Substitutions in a nanobody designed against a YCII-related protein

The target is a YCII-related domain-containing protein from an unclassified Sphingomonas.

Target sequence: MRNYFCKYIPPRPDFMDTLTAEEAGLLMDQRAWQSDLFSRNVIVACGPVLDPTGSYGMAIYSIPESHDIAAITVLDPMVQAKIGHYEHFPLLELTACSGSHAAI

Starting nanobody, numbered sequentially along the chain: QVQLQESGGGLVQAGGSLRLSCAASGSIAGAYLLGWYRQAPGKQREFVAISLLGKTKEAGSVKGRFTISRDNAKNTVYLQMNSLEPEDTAVYYCNVMERGILYWGQGTQVTVSA

The predicted pose of the binder on its target:
Amino acid sequence: MRNYFCKYIPPRPDFMDTLTAEEAGLLMDQRAWQSDLFSRNVIVACGPVLDPTGSYGMAIYSIPESHDIAAITVLDPMVQAKIGHYEHFPLLELTACSGSHAAI
Amino acid sequence: QVQLQESGGGLVQAGGSLRLSCAASGSIAGAYLLGWYRQAPGKQREFVAISLLGKTKEAGSVKGRFTISRDNAKNTVYLQMNSLEPEDTAVYYCNVMERGILYWGQGTQVTVSA
Repeated sequence: MRNYFCKYIPPRPDFMDTLTAEEAGLLMDQRAWQSDLFSRNVIVACGPVLDPTGSYGMAIYSIPESHDIAAITVLDPMVQAKIGHYEHFPLLELTACSGSHAAI
Repeated sequence: QVQLQESGGGLVQAGGSLRLSCAASGSIAGAYLLGWYRQAPGKQREFVAISLLGKTKEAGSVKGRFTISRDNAKNTVYLQMNSLEPEDTAVYYCNVMERGILYWGQGTQVTVSA
């Protein structure tokens, strides 16, 4: 298994504030897609990052070393619609507290 | 875990109004993302409305007729549906994002007669 830090980068810095109706639907579809990956332990952590210079989505993937991270992220409904893009970075190490504290 | 239960569906004549409610079993005050989808028989599930960080957006097909809202004190999400058309006939589902999981309700049937 290898861990990746993945960024979904929206097409513009004010994306969350300026969504079109189409983009709003795709955003919900993206979150549903990520939720499914999270429930399958393919994504082990995720969430929106509220960066004042441009918010983005982050997710940490855990996949077999033989698998291609880009082959997974290409399935993101936003990427399929040609809206925004991904950057992928292998993690040297992942350290996290116990998942049983999810209710914090 | 969050359990979601929709209510307020039913049969209504074209031009009428309905208000759908989606009751959550736990607090939704921390949920930054919630919405409504619908599915007509033989069709794919269709986006209806989203609330994201307190900002709302509706699908073009419901263009100013539907409004999503929430009441955090009641742990409830709403969909106000006005000027209903037969094409709005579907099962309506609410969803809420909580701690990375998107929870779905069981659905409520809305039928709009001509």

All structures and binding changes described here are computed predictions, and none has been measured.

Round 1 makes the substitution G35→S in the binder's CDR1, where the glycine only grazes target M28. The result is a far worse predicted binder. The model cannot place the variant on the target with confidence, so there are no new contacts to read. Glycine has no side chain, and a plausible inference is that even a serine takes up space needed for close approach to M28.

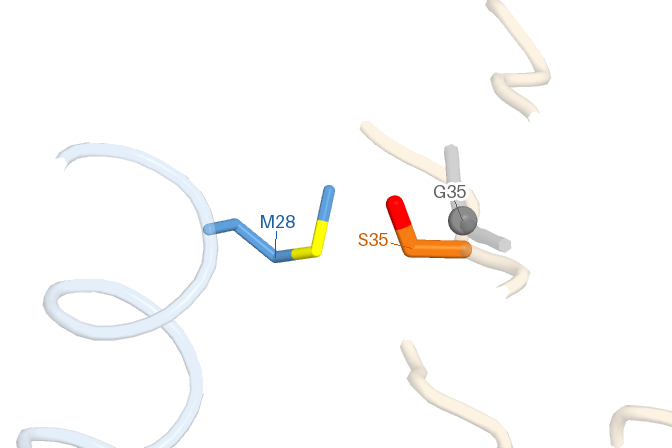
Binder G35→S beside target M28, with the old side chain in gray, the new one in orange and the target in blue. Only one of the repeated predictions is pictured each time, with dashes for its possible hydrogen bonds; the text follows the consensus of the predictions, so the two can differ.

Round 2 tries G100→R/I101→R in CDR3. Binder G100 lightly touches target S35 and F38, and I101 rests against F38. Introducing the two arginines sharply lowers predicted affinity, and no reliable binding arrangement emerges. Long, charged side chains are probably poor partners for the nonpolar surface around F38, although either substitution could be responsible.

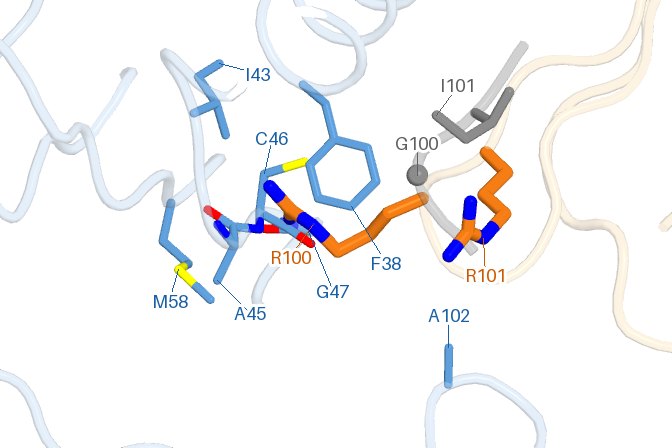
G100→R/I101→R laid onto the earlier design's pose, near target residues including F38, I43, C46 and M58.

Round 3 makes E58→G in CDR2, removing a glutamate that just brushes target A21. The predicted effect on binding is about neutral. The glycine keeps the same faint contact, which suggests that the acidic side chain contributes little. The starting design remains the running best.

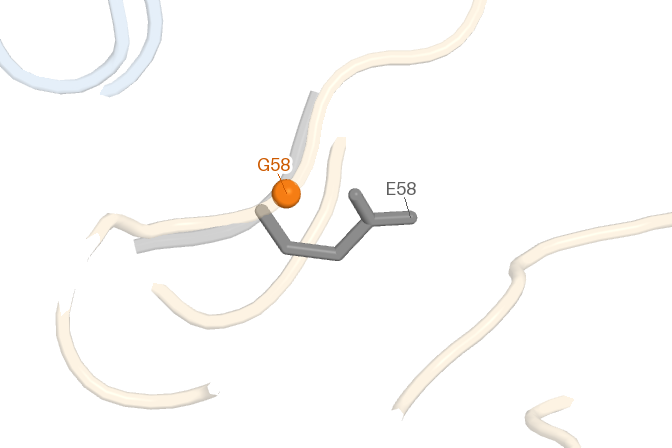
E58→G in the binder, with no target residue close enough to be drawn.

Round 4 combines I101→T/L102→Y in CDR3. Binder I101 lies against target F38, while L102 packs against target M28 and A32 and makes a backbone hydrogen bond to S35. In this variant, predicted recognition of the target is poorer, and its position on the target is uncertain. Threonine brings a hydroxyl to a nonpolar contact, and tyrosine may be too large for the leucine's place on the helix. The two effects cannot be separated.

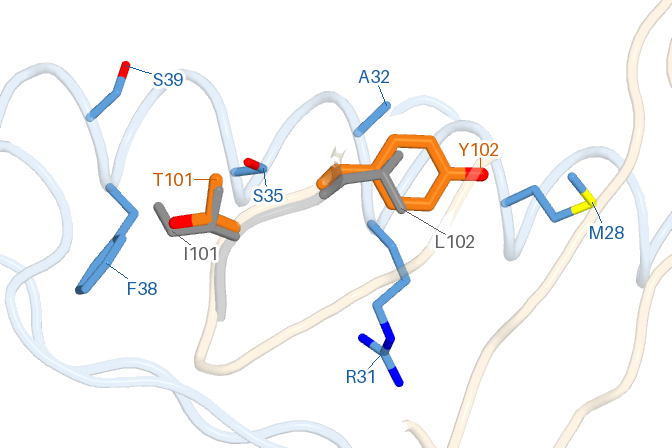
I101→T/L102→Y with target M28, R31, A32, S35, F38 and S39.

Round 5 pairs L33→I in CDR1 with K57→A in CDR2. Binder L33 sits against target M28 and R31. Binder K57 runs along target T20, A21 and A24 and hydrogen bonds to the backbone of L19. The pair is predicted to be strongly affinity-reducing, and the model finds no convincing complex. Alanine has neither lysine's reach nor its amino group, and isoleucine branches closer to the backbone than leucine does. Either change could loosen the fit.

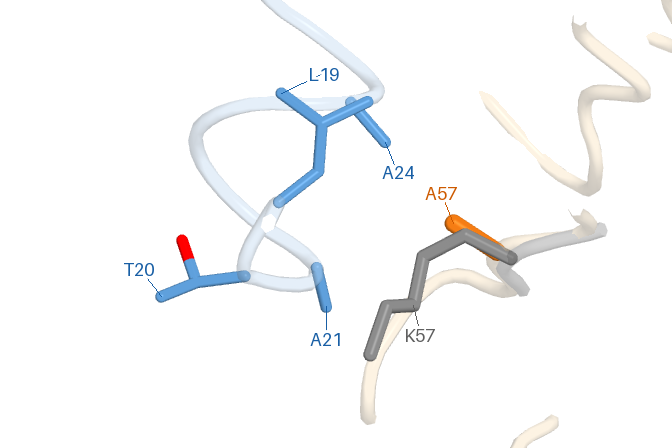
K57→A laid onto the earlier design's pose, beside target L19, T20, A21 and A24.

Round 6 makes I101→P alone, replacing the CDR3 side chain that meets target F38. Relative to the running best, the predicted interaction is much weaker, with no dependable pose. Proline is largely nonpolar, but its ring folds back onto the backbone and restricts it. It probably reaches F38 less well, and it may also distort the loop just before binder L102.

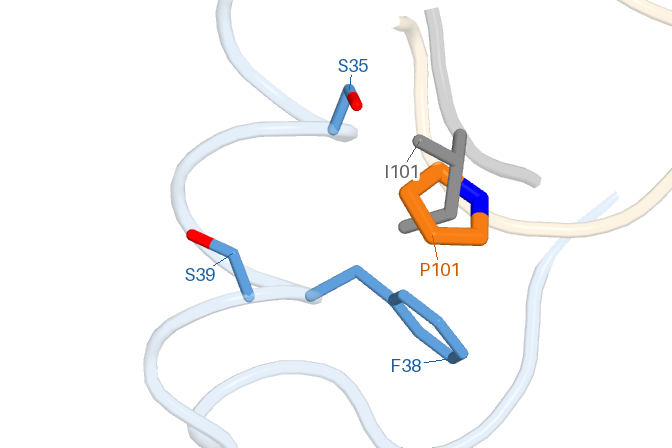
I101→P with target S35, F38 and S39.

Round 7 tests L34→F/L102→E. Binder L34, in CDR1, has only a glancing contact with target M28, whereas L102 is seated on M28 and A32 with its backbone bonded to S35. The prediction is a far worse binder that cannot be confidently docked. Glutamate would put a charge against nonpolar groups, and phenylalanine may crowd the nanobody's own interior. Both are possible causes.

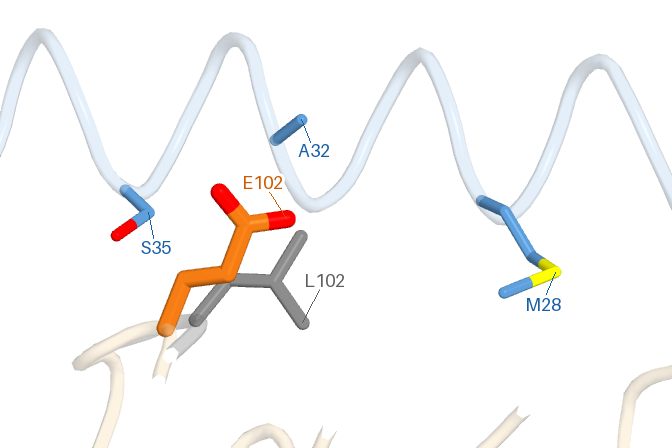
L102→E with target M28, A32 and S35.

Round 8 makes G35→V/L102→T, changing the CDR1 glycine that skims target M28 and the CDR3 leucine that covers M28 and A32. Introducing the pair greatly lowers expected affinity and leaves the binding geometry unresolved. Valine adds bulk where serine alone is already unfavorable, so crowding at binder position 35 could be explanation enough. The shorter, more polar threonine may add to the loss.

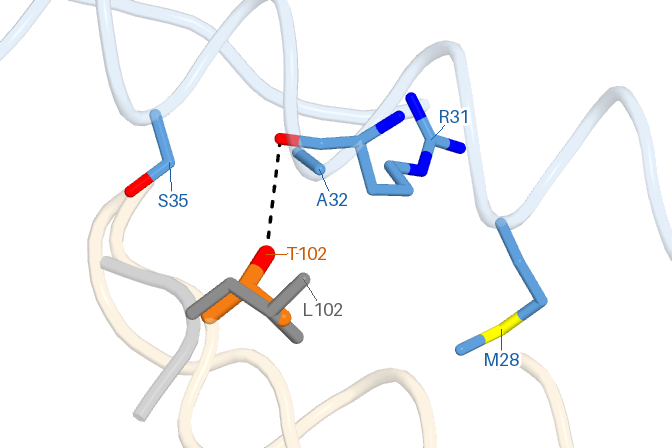
L102→T with target M28, R31, A32 and S35.

Round 9 makes I50→S in CDR2, where the isoleucine packs against target M28. The computed binding outlook is essentially unchanged. Serine makes only light contact with target A24 and M28, so some packing is given up at no evident cost. Other binder residues, including L33, Y37 and L102, also surround M28 in the starting design and may make this contact dispensable. The running best keeps its isoleucine.

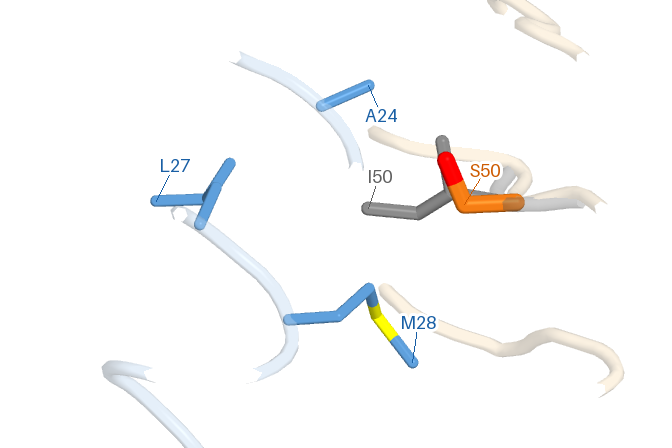
I50→S with target A24, L27 and M28.

Round 10 tries G100→P, at the CDR3 glycine that lies lightly against target S35 and F38. Predicted recognition of the target is poorer in this variant, and the model does not settle on a pose. Glycine allows backbone angles that other residues resist and takes up very little room. The loop may need either property here, which would also fit the result with arginine in round 2.

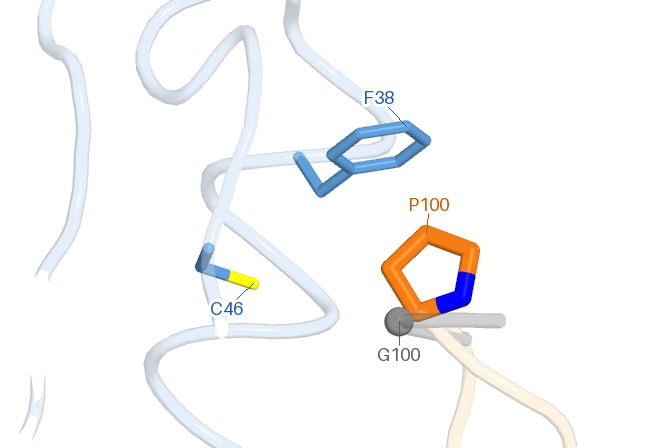
G100→P with target F38 and C46.

Round 11 combines L33→F in CDR1 with E98→S in CDR3. Binder L33 contacts target M28 and R31, and E98 has no consistent contact with the target. The pair is predicted to be affinity-enhancing and becomes the running best. F33 keeps both of the leucine's partners, while S98 stays clear of the target. Elsewhere, binder I50 gains packing on target A24 and L27, and K57 on L19, while binder Y37 loses its contact with M28 and its hydrogen bond to target D29. A broad aromatic ring suits methionine and the long side chain of arginine, and may seat the binder more snugly. Removing the glutamate could also help, and neither substitution is tested alone.

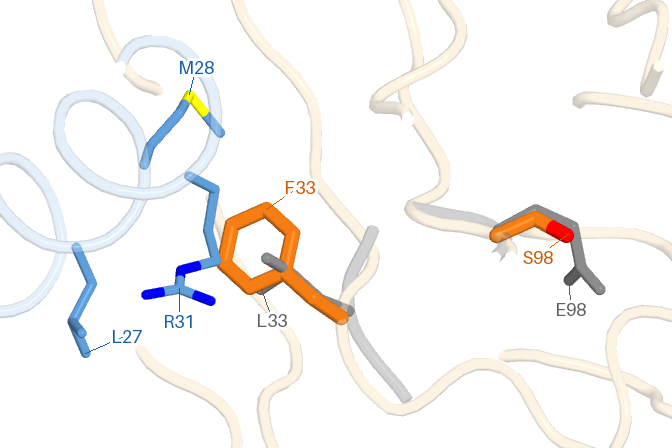
L33→F/E98→S with target L27, M28 and R31.

Round 12 adds A59→G/L102→N to this new background. Binder A59, in CDR2, is in marginal contact with target A21. L102 now rests on target R31 and A32 and retains its backbone hydrogen bond to S35. Relative to the running best, the pair makes the predicted interaction much weaker, and no trustworthy pose remains. Asparagine is close to leucine in size but polar, so the loss may reflect a need for nonpolar packing. As in the earlier trials of position 102, a second substitution clouds the attribution.

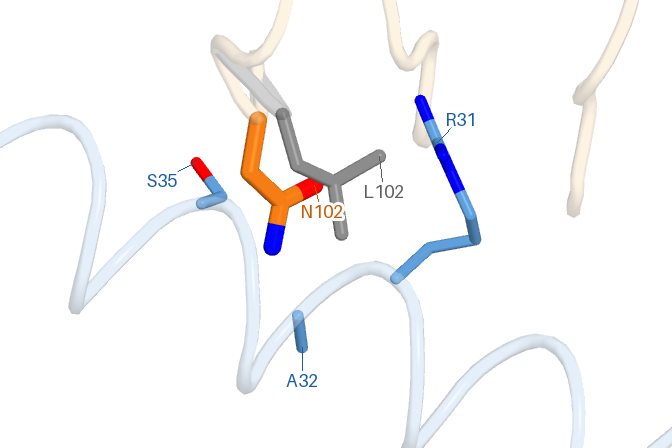
L102→N with target R31, A32 and S35.

Round 13 makes Y32→V in CDR1. The tyrosine hydrogen bonds to target R31 and lies against target P48, on a strand. The variant is a far worse predicted binder, with no well-defined placement on the target. Valine has no side-chain group for hydrogen bonding and no flat ring to lay against proline. It probably gives up both ways in which the tyrosine links the target's helix and strand.

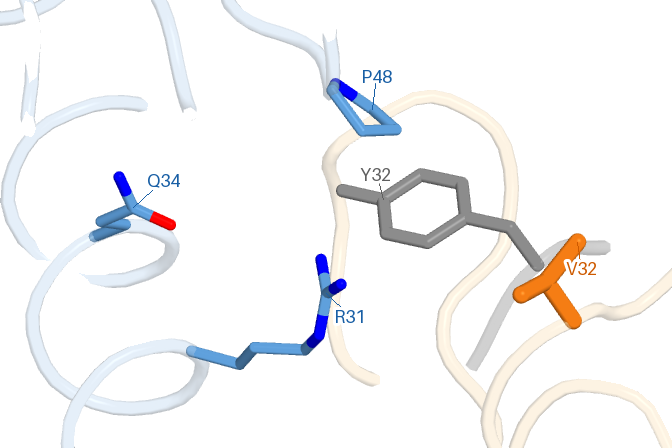
Y32→V with target R31, Q34 and P48.

Round 14 makes L34→M in CDR1, at a residue with no persistent target contact in the running best. Introducing the methionine raises predicted affinity, and it is carried forward with F33 and S98. M34 does not engage the target either, but binder W104, in the framework, now packs against target A32. The contacts do not show how this comes about. A flexible methionine may adjust the nanobody's internal packing and so shift its binding face.

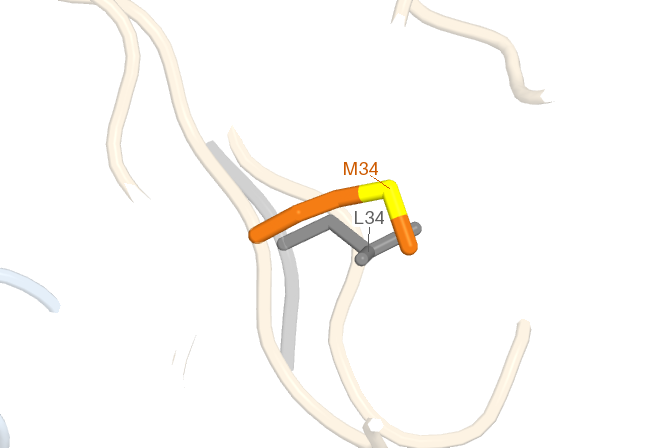
L34→M in the binder, with no target residue near enough to be drawn.

Round 15 tests K57→F/I101→V. Binder K57 extends along target L19, T20, A21 and A24 and hydrogen bonds to the L19 backbone, while I101 now packs against target F38 and S39. The predicted binding outlook is strongly negative. F57 touches the same residues as the lysine but cannot make its hydrogen bond, and the shorter V101 only grazes S35 and F38. Binder F47 also loses its packing on target A24, and binder I50 and L52 lose theirs on target L27. The interface seems to loosen at both ends and in between, though the share due to each substitution is unknown.

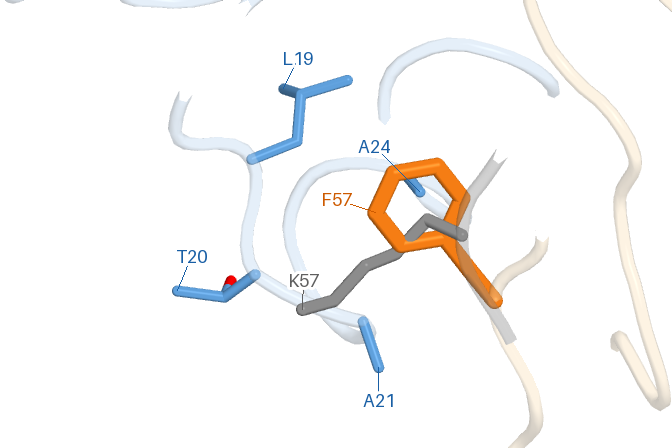
K57→F with target L19, T20, A21 and A24.

Round 16 makes N95→R/G100→L in CDR3. Binder N95 is only just in contact with target M28, as G100 is with target S35 and F38. In this variant, predicted recognition is far poorer, and the model offers no credible complex. Arginine may be too large and too highly charged for the space beside M28. Leucine would suit F38 chemically, but like arginine and proline it removes the small, flexible glycine at position 100. Either could account for the loss.

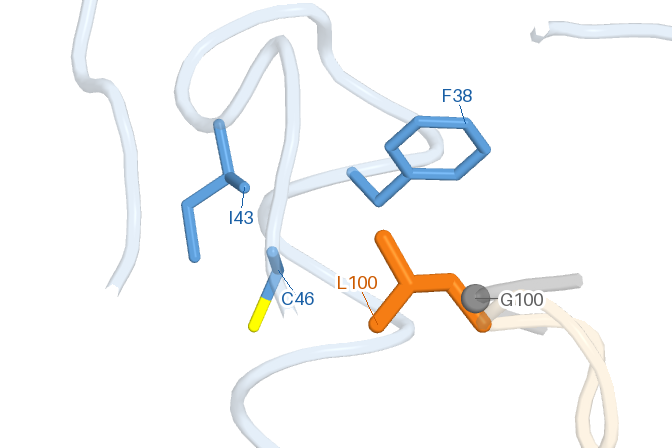
G100→L with target F38, I43 and C46.

Round 17 combines L52→I/K55→H in CDR2. Binder L52 packs against target M16 and L27, and K55 forms a salt bridge with target D17. The pair is predicted to enhance affinity, and both substitutions join the running best. I52 keeps the leucine's partners. H55 replaces the salt bridge with a hydrogen bond to D17 and packs against both M16 and D17. Binder L53 also gains packing on M16, and Y32 on target R31. Histidine's compact ring may serve a polar and a nonpolar neighbor at once, but the isoleucine could equally contribute by repositioning the loop.

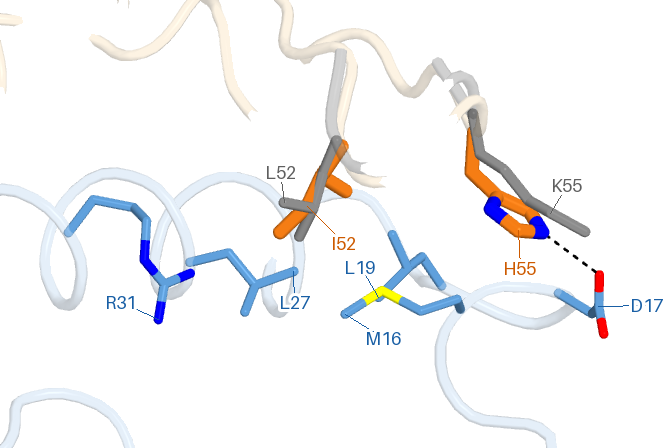
L52→I/K55→H with target M16, D17, L19, L27 and R31.

Round 18 makes F33→V in CDR1, where the ring lies against target M28 and R31. Relative to the running best, the modelled interaction is much weaker. V33 still contacts R31 but no longer packs on M28. Binder I50 loses its packing on target L27, L53 loses its packing on M16, and H55 loses its hydrogen bond to D17. Hydrogen bonds from binder Y37 to target D29 and from the G100 backbone to target S35 appear but do not compensate. Position 33 apparently needs enough reach to cover M28, as leucine and phenylalanine have, and shortening it seems to unsettle CDR2 as well.

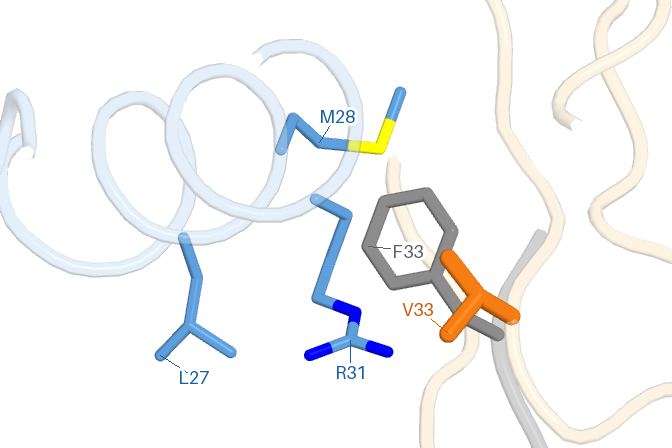
F33→V with target L27, M28 and R31.

The best design overall is the one from round 17. It carries L33→F/L34→M/L52→I/K55→H/E98→S, has a confidently modelled interface, and is predicted to bind far better than the starting nanobody.

Final sequence: QVQLQESGGGLVQAGGSLRLSCAASGSIAGAYFMGWYRQAPGKQREFVAISILGHTKEAGSVKGRFTISRDNAKNTVYLQMNSLEPEDTAVYYCNVMSRGILYWGQGTQVTVSA

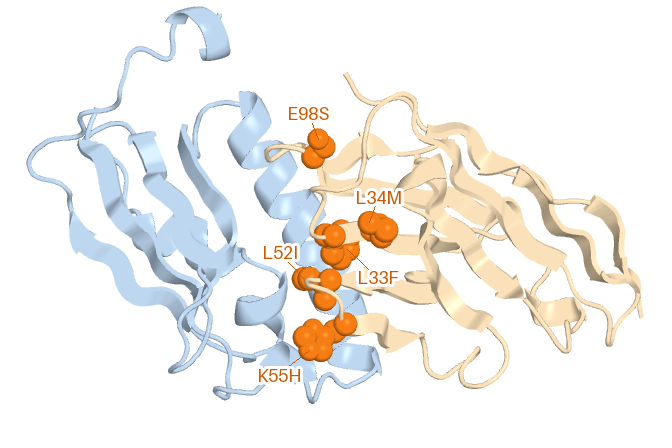
The final complex, with the target in pale blue, the binder in pale orange and the side chains that differ from the start as orange spheres.

Against this target, the predictions favor a binder that covers the helical surface from A24 to S39 with closely fitting, mostly nonpolar side chains. At the center, target M28 and R31 are best served by a large residue at binder position 33, with phenylalanine in the best design. Tyrosine at 32 adds a hydrogen bond to R31 and a ring against target P48. In CDR3, the favored residues are isoleucine at 101, against target F38 and S39, and leucine at 102, against R31 and A32, although the evidence for 102 comes entirely from paired substitutions.

At the other end of the site, the predictions favor packing combined with hydrogen bonding. Binder I52 and L53 meet target M16, H55 engages M16 and D17, and K57 reaches the backbone of L19. Methionine at binder position 34 appears to help indirectly, while positions 50 and 58 tolerate smaller residues in the starting design.

The predictions argue against replacing the binder's glycines at 35 and 100, shortening 32 or 33 to valine, or putting proline at 101. Less certainly, they disfavor polar or charged side chains at 101 and 102 and the loss of the hydrogen-bonding lysine at 57.